Fitting a nanobody to the antitoxin HicB

The site on the bacterial antitoxin HicB poses a problem of mixed chemistry. A helix presents tryptophan, valine and alanine among acidic side chains, beside a strand carrying histidine. A binder has to cover the greasy parts without leaving polar groups buried and unpaired.

Target: MDYQYPAQLTKLDNGSVMAEFRDVPEALTHGADEENALTWARDALLVALSGYMDDRRPIPPPTKPKRGEPVVEVPPLQAMKLAIYQAMLEQQVTQATLGEQMGIDGRQVRRILDLDHNTRIDHLLRALDVLGKRISVAISNAA

Starting nanobody: EVQLVESGGGLVQAGGSLRLSCVASGINISRSTLAWYRQPPGNERDWVATILGGLTNYADSVKGRFTVSRDNAKNTLYLQMNSLEPEDTATYYCWDLQRRIWGQGTLVTVSS

Predicted starting complex, target first:
Amino acid sequence: MDYQYPAQLTKLDNGSVMAEFRDVPEALTHGADEENALTWARDALLVALSGYMDDRRPIPPPTKPKRGEPVVEVPPLQAMKLAIYQAMLEQQVTQATLGEQMGIDGRQVRRILDLDHNTRIDHLLRALDVLGKRISVAISNAA
Amino acid sequence: EVQLVESGGGLVQAGGSLRLSCVASGINISRSTLAWYRQPPGNERDWVATILGGLTNYADSVKGRFTVSRDNAKNTLYLQMNSLEPEDTATYYCWDLQRRIWGQGTLVTVSS
Repeated sequence: MDYQYPAQLTKLDNGSVMAEFRDVPEALTHGADEENALTWARDALLVALSGYMDDRRPIPPPTKPKRGEPVVEVPPLQAMKLAIYQAMLEQQVTQATLGEQMGIDGRQVRRILDLDHNTRIDHLLRALDVLGKRISVAISNAA
Repeated sequence: EVQLVESGGGLVQAGGSLRLSCVASGINISRSTLAWYRQPPGNERDWVATILGGLTNYADSVKGRFTVSRDNAKNTLYLQMNSLEPEDTATYYCWDLQRRIWGQGTLVTVSS
């Protein structure tokens, strides 16, 4: 699953811009202009998705962008954490079970599932491997 | 029932300071996206500031002069307004973005 969410921008009368996500309605923010609003929208999206993890809810799948909609990407390490969480939810794997399978304590498991914690990529890859998930990396040209 | 109640408005001279409060009930503000808006006389409501988690964002017209913060123990959102200008005259509203709930507003008048 790609964690790339289309954003909906609405210009307000004072020139500020509201950014929201139809797929993640909890992710709503503002900016002084479109560029500023999109910069802040990534942070709003990550905070909202952390709330889904806290509440043990499925991560909403992104819909296809409509014409003219900018796309906001979850950064790669956070996307891996979301994928680990989603796999645990689908397989009914608890944090305790994941810790046992990885040979780590509960504090380390909580850090893997914390979108704000800077977790080493090799720990994230091991968690995915334990959950039977594989990752592929694709590099494309920037715009 | 979710309720947002603003207070702290009043008359202040240009260059002065004022602190607005928004007391919330029925929600936990520590996990909420909250914003301050203001409505100048005869105009539509304008965005002022948003607080989301530990992040704060401001409209250009207030950046550097206004500070949004919250006190989770008191379930209260604050707006500290410094270096006030007559253009800041407005009714200020607290807003819960996801629930689309507004407070009743508190009037700030900045005199020359």

Numbering is sequential along each chain rather than by an antibody scheme, and every edit is to the binder. All structures and binding outcomes here are computed predictions, not measurements.

Q: Binder Arg31 in CDR1 grazes target Asp54, and Leu52 in CDR2 rests on target Ala44 and Val47. Are p.Arg31Thr and p.Leu52Phe together harmful or helpful?

A: Very harmful, by prediction. The design cannot be placed reliably on the target. Lost charge or added bulk could be responsible, and the starting sequence remains the best design so far.

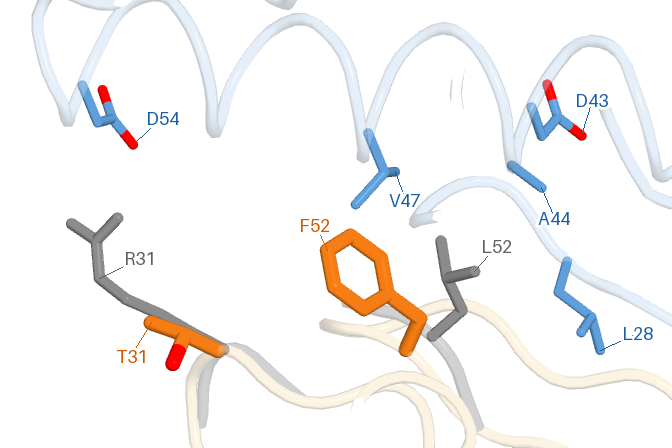
Edits p.Arg31Thr and p.Leu52Phe, overlaid on the earlier pose near target Asp54, Ala44 and Val47, with old side chains gray, new ones orange and target residues blue. The close-ups each come from a single predicted structure, whose polar contacts are dashed; the text goes by what most predictions agree on, which may be fewer bonds.

Q: Binder Arg100 in CDR3 just reaches target Glu20. Is the p.Arg100Gln design better, worse or the same?

A: Worse in predicted binding, so the edit is dropped. No dependable pose emerges. Arginine may offer useful attraction to this acidic surface, though so faint a contact explains little.

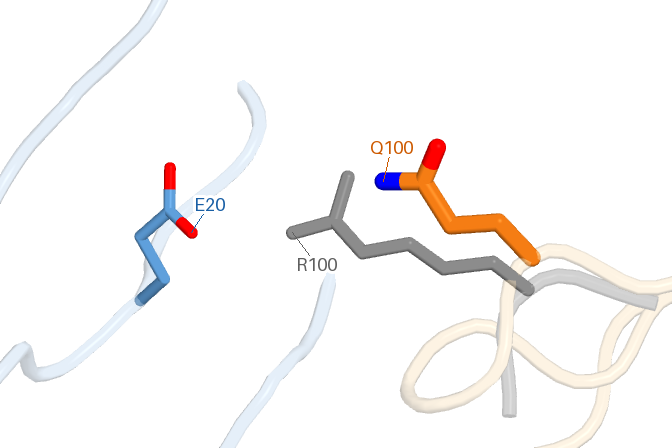
Edit p.Arg100Gln near target Glu20.

Q: Binder Leu55 in CDR2 lies against target Trp40 and Asp43. Where does p.Leu55Asn land relative to the best design so far?

A: Far above it in predicted binding, and the edit is kept. Asn55 touches only Trp40, while binder Leu52 gains contact with target Trp40 and Asp43, and binder Asn57 gains a hydrogen bond to target Asn36. A polar side chain may suit this spot near an acid and let the loop settle.

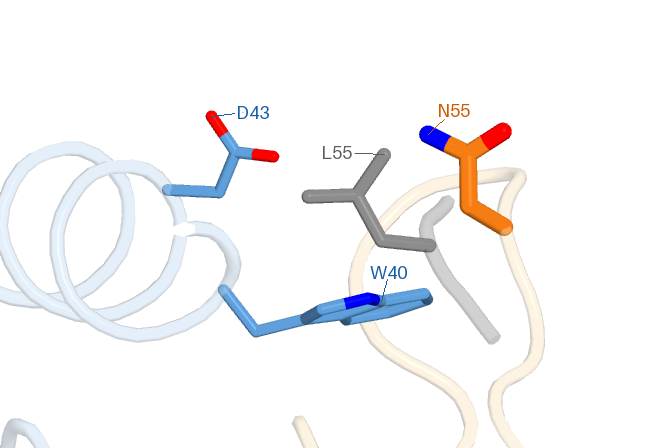
Edit p.Leu55Asn beside target Trp40 and Asp43.

Q: Binder Arg100 now forms a salt bridge with target Glu20 and a hydrogen bond to the backbone of target Pro25. Can p.Arg100Gln out-bind the best design so far?

A: No, it is predicted to fall far short, and arginine stays. Gln100 merely brushes target Pro25 and Leu28, and binder Trp95 loses target Met18. In this pose the charge has a partner, which neutral glutamine probably cannot satisfy as well.

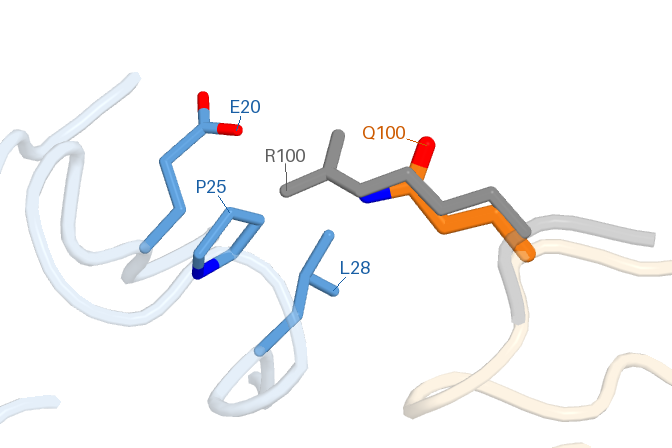
Edit p.Arg100Gln near target Glu20, Pro25 and Leu28.

Q: Binder Asn55 and Asn57 in CDR2 both touch target Trp40, and Asn57 hydrogen-bonds to target Asn36 and the His30 backbone. Do p.Asn55Ile and p.Asn57Lys make the binder stick better?

A: No, predicted binding is much worse, with no trustworthy pose, and both asparagines stay. Isoleucine restores a greasy group at 55, while long, charged lysine is unlikely to reproduce the amide's hydrogen bonds. Either could do the damage.

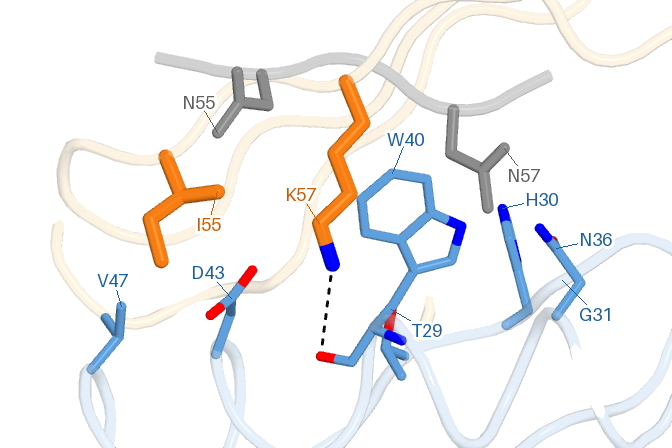
Edits p.Asn55Ile and p.Asn57Lys near target His30, Asn36 and Trp40.

Q: Binder Gln98 in CDR3 leans on target Glu26. Is p.Gln98Met harmful or helpful?

A: Neither, apparently, in the prediction, so it is not adopted. Met98 keeps Glu26 and reaches target Val47 and Ala48, but binder Trp95 loses target His30. The gain and loss may cancel.

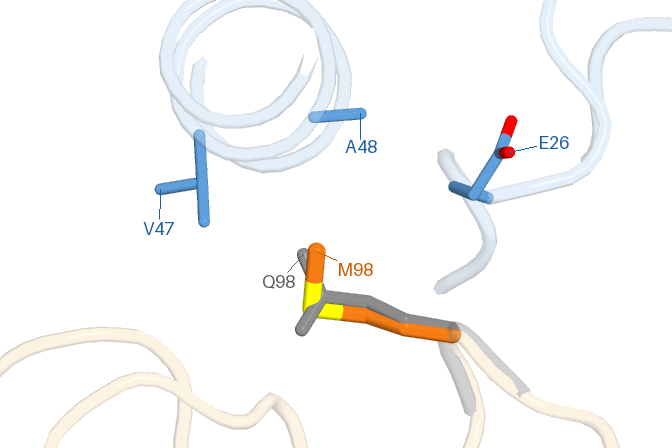
Edit p.Gln98Met beside target Glu26, Val47 and Ala48.

Q: Binder Thr33 in CDR1 only skims target Leu28 and Val47, and Gln98 still meets target Glu26. With p.Thr33Met and p.Gln98Met, is binding better, worse or the same?

A: Far better, as modelled, and both edits are kept. Met33 spreads across target Trp40, Asp43, Ala44 and Val47, and Met98 touches Val47. The pose shifts: binder Thr50 gains Trp40, binder Leu97 gains Ala44 and Val47, and framework Glu44 and Asp46 leave the target's Asp13 and Asn14, easing a meeting of like charges.

Since Met98 alone changes little, Met33 appears decisive, at least alongside it. Its long, flexible side chain probably covers nonpolar surface that threonine cannot reach.

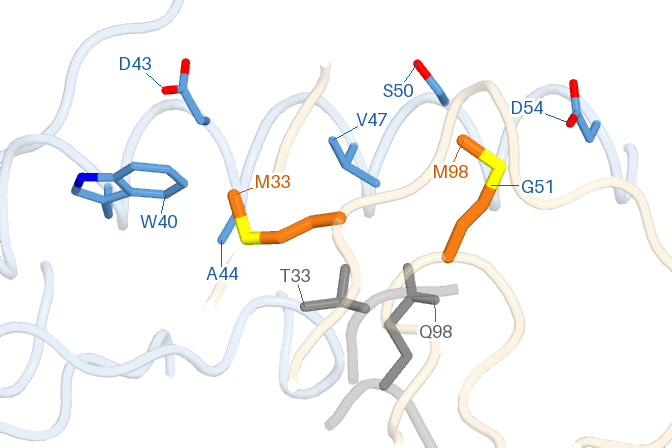
Edits p.Thr33Met and p.Gln98Met near target Trp40, Asp43, Ala44 and Val47.

Q: Binder Met33 covers target Trp40, Asp43, Ala44 and Val47, and Met98 shares Val47. Where does a design with p.Met33Ser and p.Met98Gln land?

A: Below the best design so far, by prediction, so the methionines stay. Ser33 scarcely reaches Val47, and Gln98 returns to target Glu26. The pose shifts, binder Thr50 and Leu97 lose their recent helix contacts, and binder Asp46 again approaches target Asp13 and Asn14, with binder Trp47 adding a backbone hydrogen bond to Asn14. This suggests that nonpolar reach holds the binder on the helix.

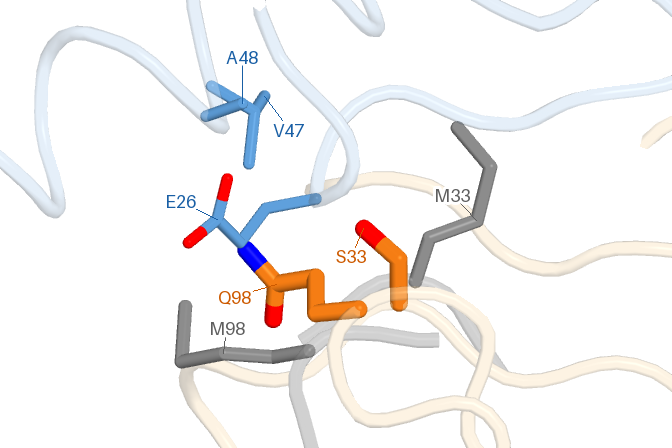
Edits p.Met33Ser and p.Met98Gln near target Glu26, Val47 and Ala48, with the old binder overlaid on the new pose.

Q: Binder Thr50 in CDR2 touches target Trp40. Binder Arg100 now contacts target Glu26 and pairs with target Asp55, but sits near the target's positive Arg57. Can p.Thr50Ser with p.Arg100Gln out-bind the best design so far?

A: Yes, it is predicted to, and both edits are kept. Ser50 retains Trp40, and Gln100 lies against Glu26 and hydrogen-bonds to its backbone, while binder Met33 loses target Val47. Glutamine may be acceptable now because the shifted pose gives arginine a repulsive neighbor as well as a partner. The smaller serine could also supply the gain, so neither edit takes the credit.

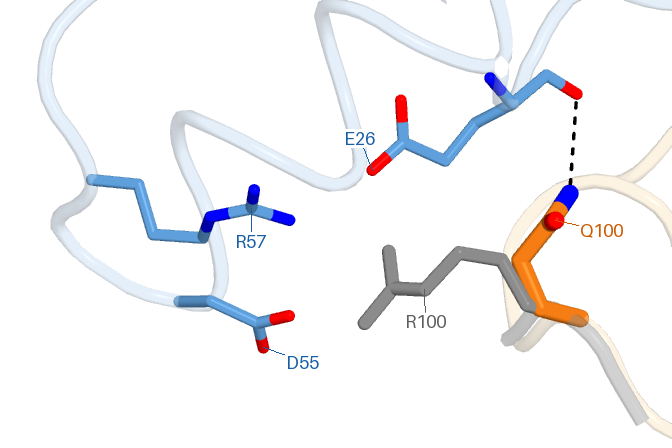
Edit p.Arg100Gln near target Glu26, Asp55 and Arg57.

Q: Binder Leu52 contacts target Asp43 and Val47, and Met98 contacts target Val47 and Gly51. Do p.Leu52Phe and p.Met98Leu make the binder stick better?

A: No, predicted binding stays roughly where it was, and neither is adopted. Phe52 adds target Trp40, Leu98 trades Gly51 for target Ser50, and binder Leu97 loses target Ala27. Both positions seem to tolerate another hydrophobic shape here, though opposing effects could be hidden.

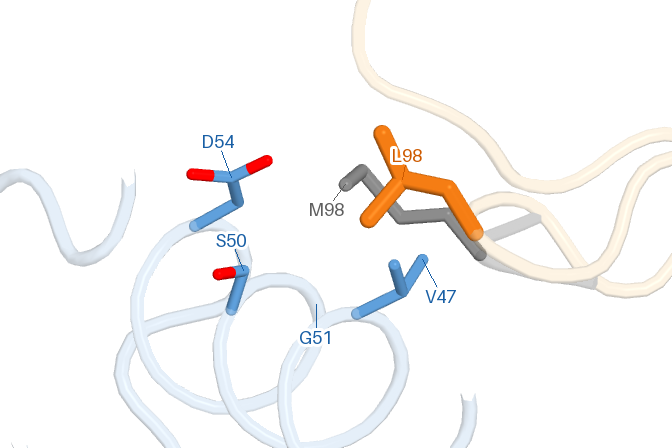
Edit p.Met98Leu beside target Val47, Ser50 and Gly51.

Q: Binder Leu52 sits on target Asp43 and Val47, while Asn57 touches target Trp40 and hydrogen-bonds to target Asn36. Are p.Leu52Phe and p.Asn57Leu harmful or helpful?

A: Very harmful, the prediction says, and both are dropped. No convincing pose is found. Phenylalanine is tolerated in the preceding design, so suspicion falls on Leu57.

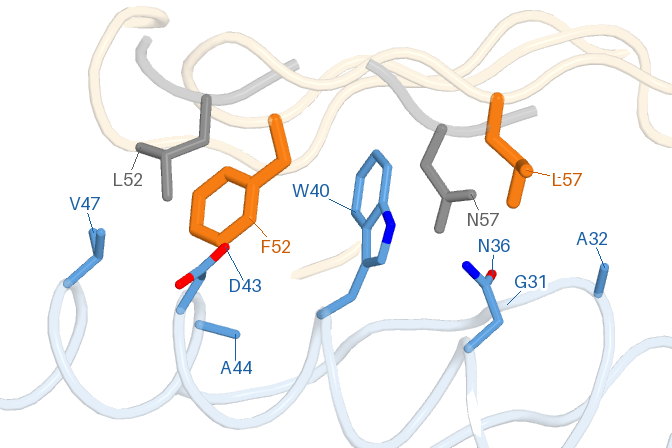
Edits p.Leu52Phe and p.Asn57Leu near target Asn36, Trp40, Asp43 and Val47.

Q: With binder Asn57 making those same contacts to target Asn36 and Trp40, is p.Asn57Leu alone better, worse or the same?

A: Far worse in predicted binding, again without a reliable pose, so Asn57 stays. This edit is enough to cause the loss. Leucine is similar in size but its side chain cannot hydrogen-bond. Together with the lysine design, this suggests a need for a compact polar group.

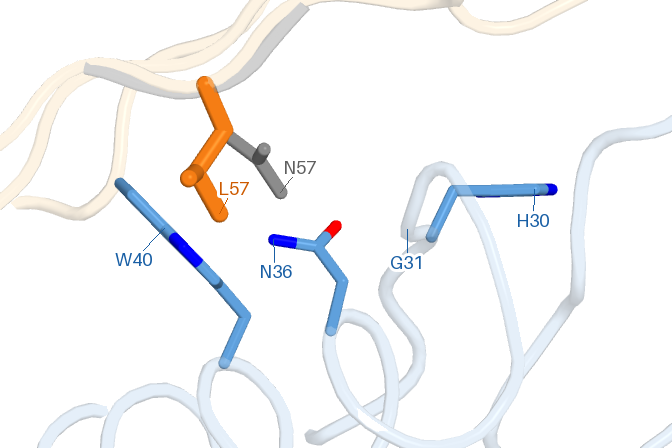
Edit p.Asn57Leu, overlaid on the earlier pose near target His30, Asn36 and Trp40.

Q: Binder Tyr58 in CDR2 grazes target Ala32, and Arg99 in CDR3 forms a salt bridge with target Asp55. Where do p.Tyr58His and p.Arg99Lys land?

A: On par with the best design so far, as computed, and they are not kept. His58 still grazes Ala32, while Lys99 loses the bridge and only brushes target Asp54. That particular bridge seems dispensable, perhaps because a positive charge remains near the acids.

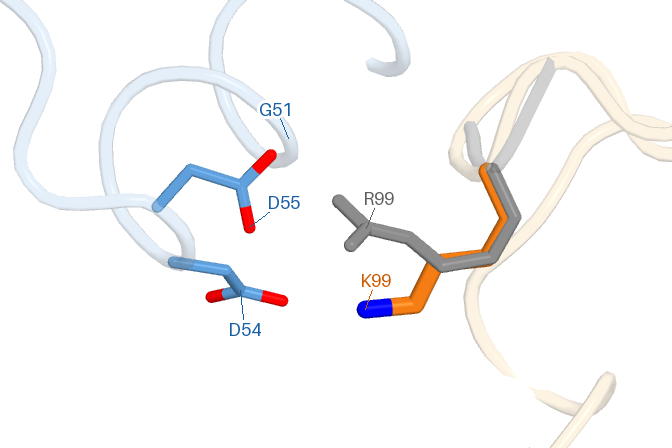
Edit p.Arg99Lys near target Asp54 and Asp55.

Q: Binder Tyr58 has only that glancing contact with target Ala32. Can p.Tyr58Arg out-bind the best design so far?

A: No, the prediction is a tie, and tyrosine stays. Arginine makes the same faint contact, so this position probably lies too far out for its chemistry to matter much.

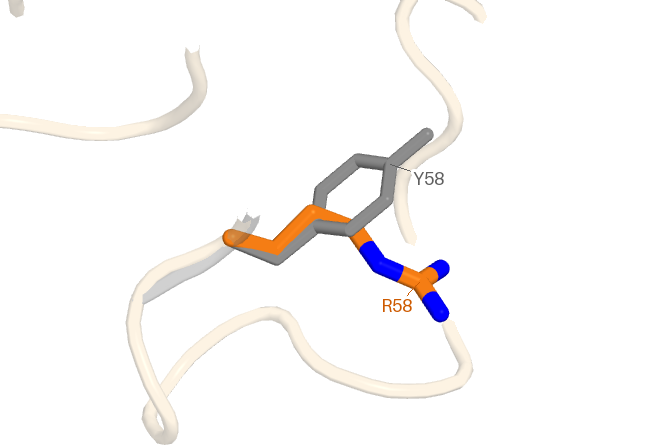
Edit p.Tyr58Arg, with no target residue close enough to be drawn.

Q: Binder Leu97 in CDR3 nestles among target Ala27, Ala44, Val47 and Ala48. Does p.Leu97Asp make the binder stick better?

A: No, it makes predicted binding far worse and is dropped. Asp97 makes only weak contacts with target Glu26, Ala27, Leu28, Ala44 and Val47, and binder Met98 loses target Gly51. A charge probably pays heavily for shedding water in this greasy hollow, especially near a glutamate.

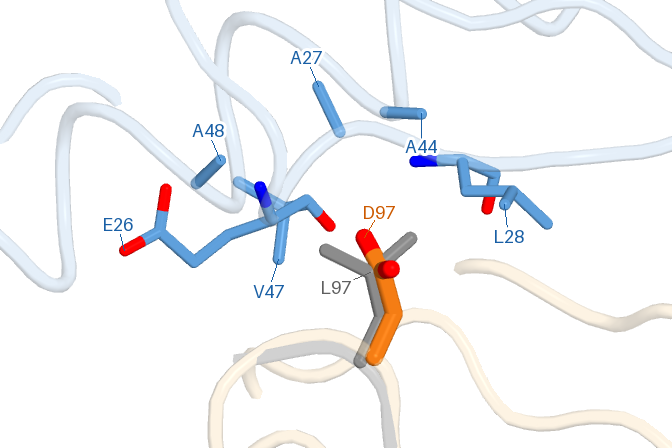
Edit p.Leu97Asp among target Glu26, Ala27, Leu28, Ala44, Val47 and Ala48.

The best design overall carries p.Thr33Met, p.Thr50Ser, p.Leu55Asn, p.Gln98Met and p.Arg100Gln. It is predicted to bind far better than the start, with a confidently modelled interface.

Final sequence: EVQLVESGGGLVQAGGSLRLSCVASGINISRSMLAWYRQPPGNERDWVASILGGNTNYADSVKGRFTVSRDNAKNTLYLQMNSLEPEDTATYYCWDLMRQIWGQGTLVTVSS

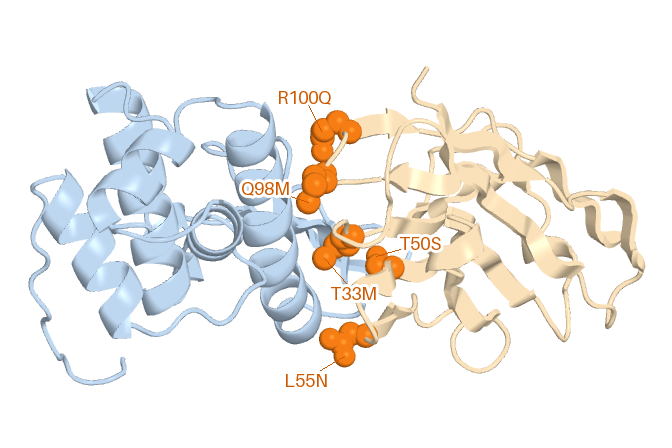
The final complex, with the target pale blue, the binder pale orange and side chains that differ from the start as orange spheres.

The predictions favor nonpolar cover for the target helix around Trp40, Ala44, Val47 and Ala48: a long side chain at binder position 33 and leucine at 97, flanked by hydrophobic residues at 52 and 98. They favor asparagine at binder 55 and 57, both against target Trp40, with Asn57 bonding to target Asn36. Framework Tyr37 and Trp47 hold target His30 in the model, though neither is varied.

At the rim, binder Arg31 and Arg99 pair with target Asp54 and Asp55, although lysine appears acceptable at 99 and position 58 is permissive. Gln100 is favored only in the shifted pose, together with Ser50. The predictions argue against an acid at binder 97, a short polar residue at 33, leucine at 55 or 57, and removing a charge without checking its neighbors in the current pose.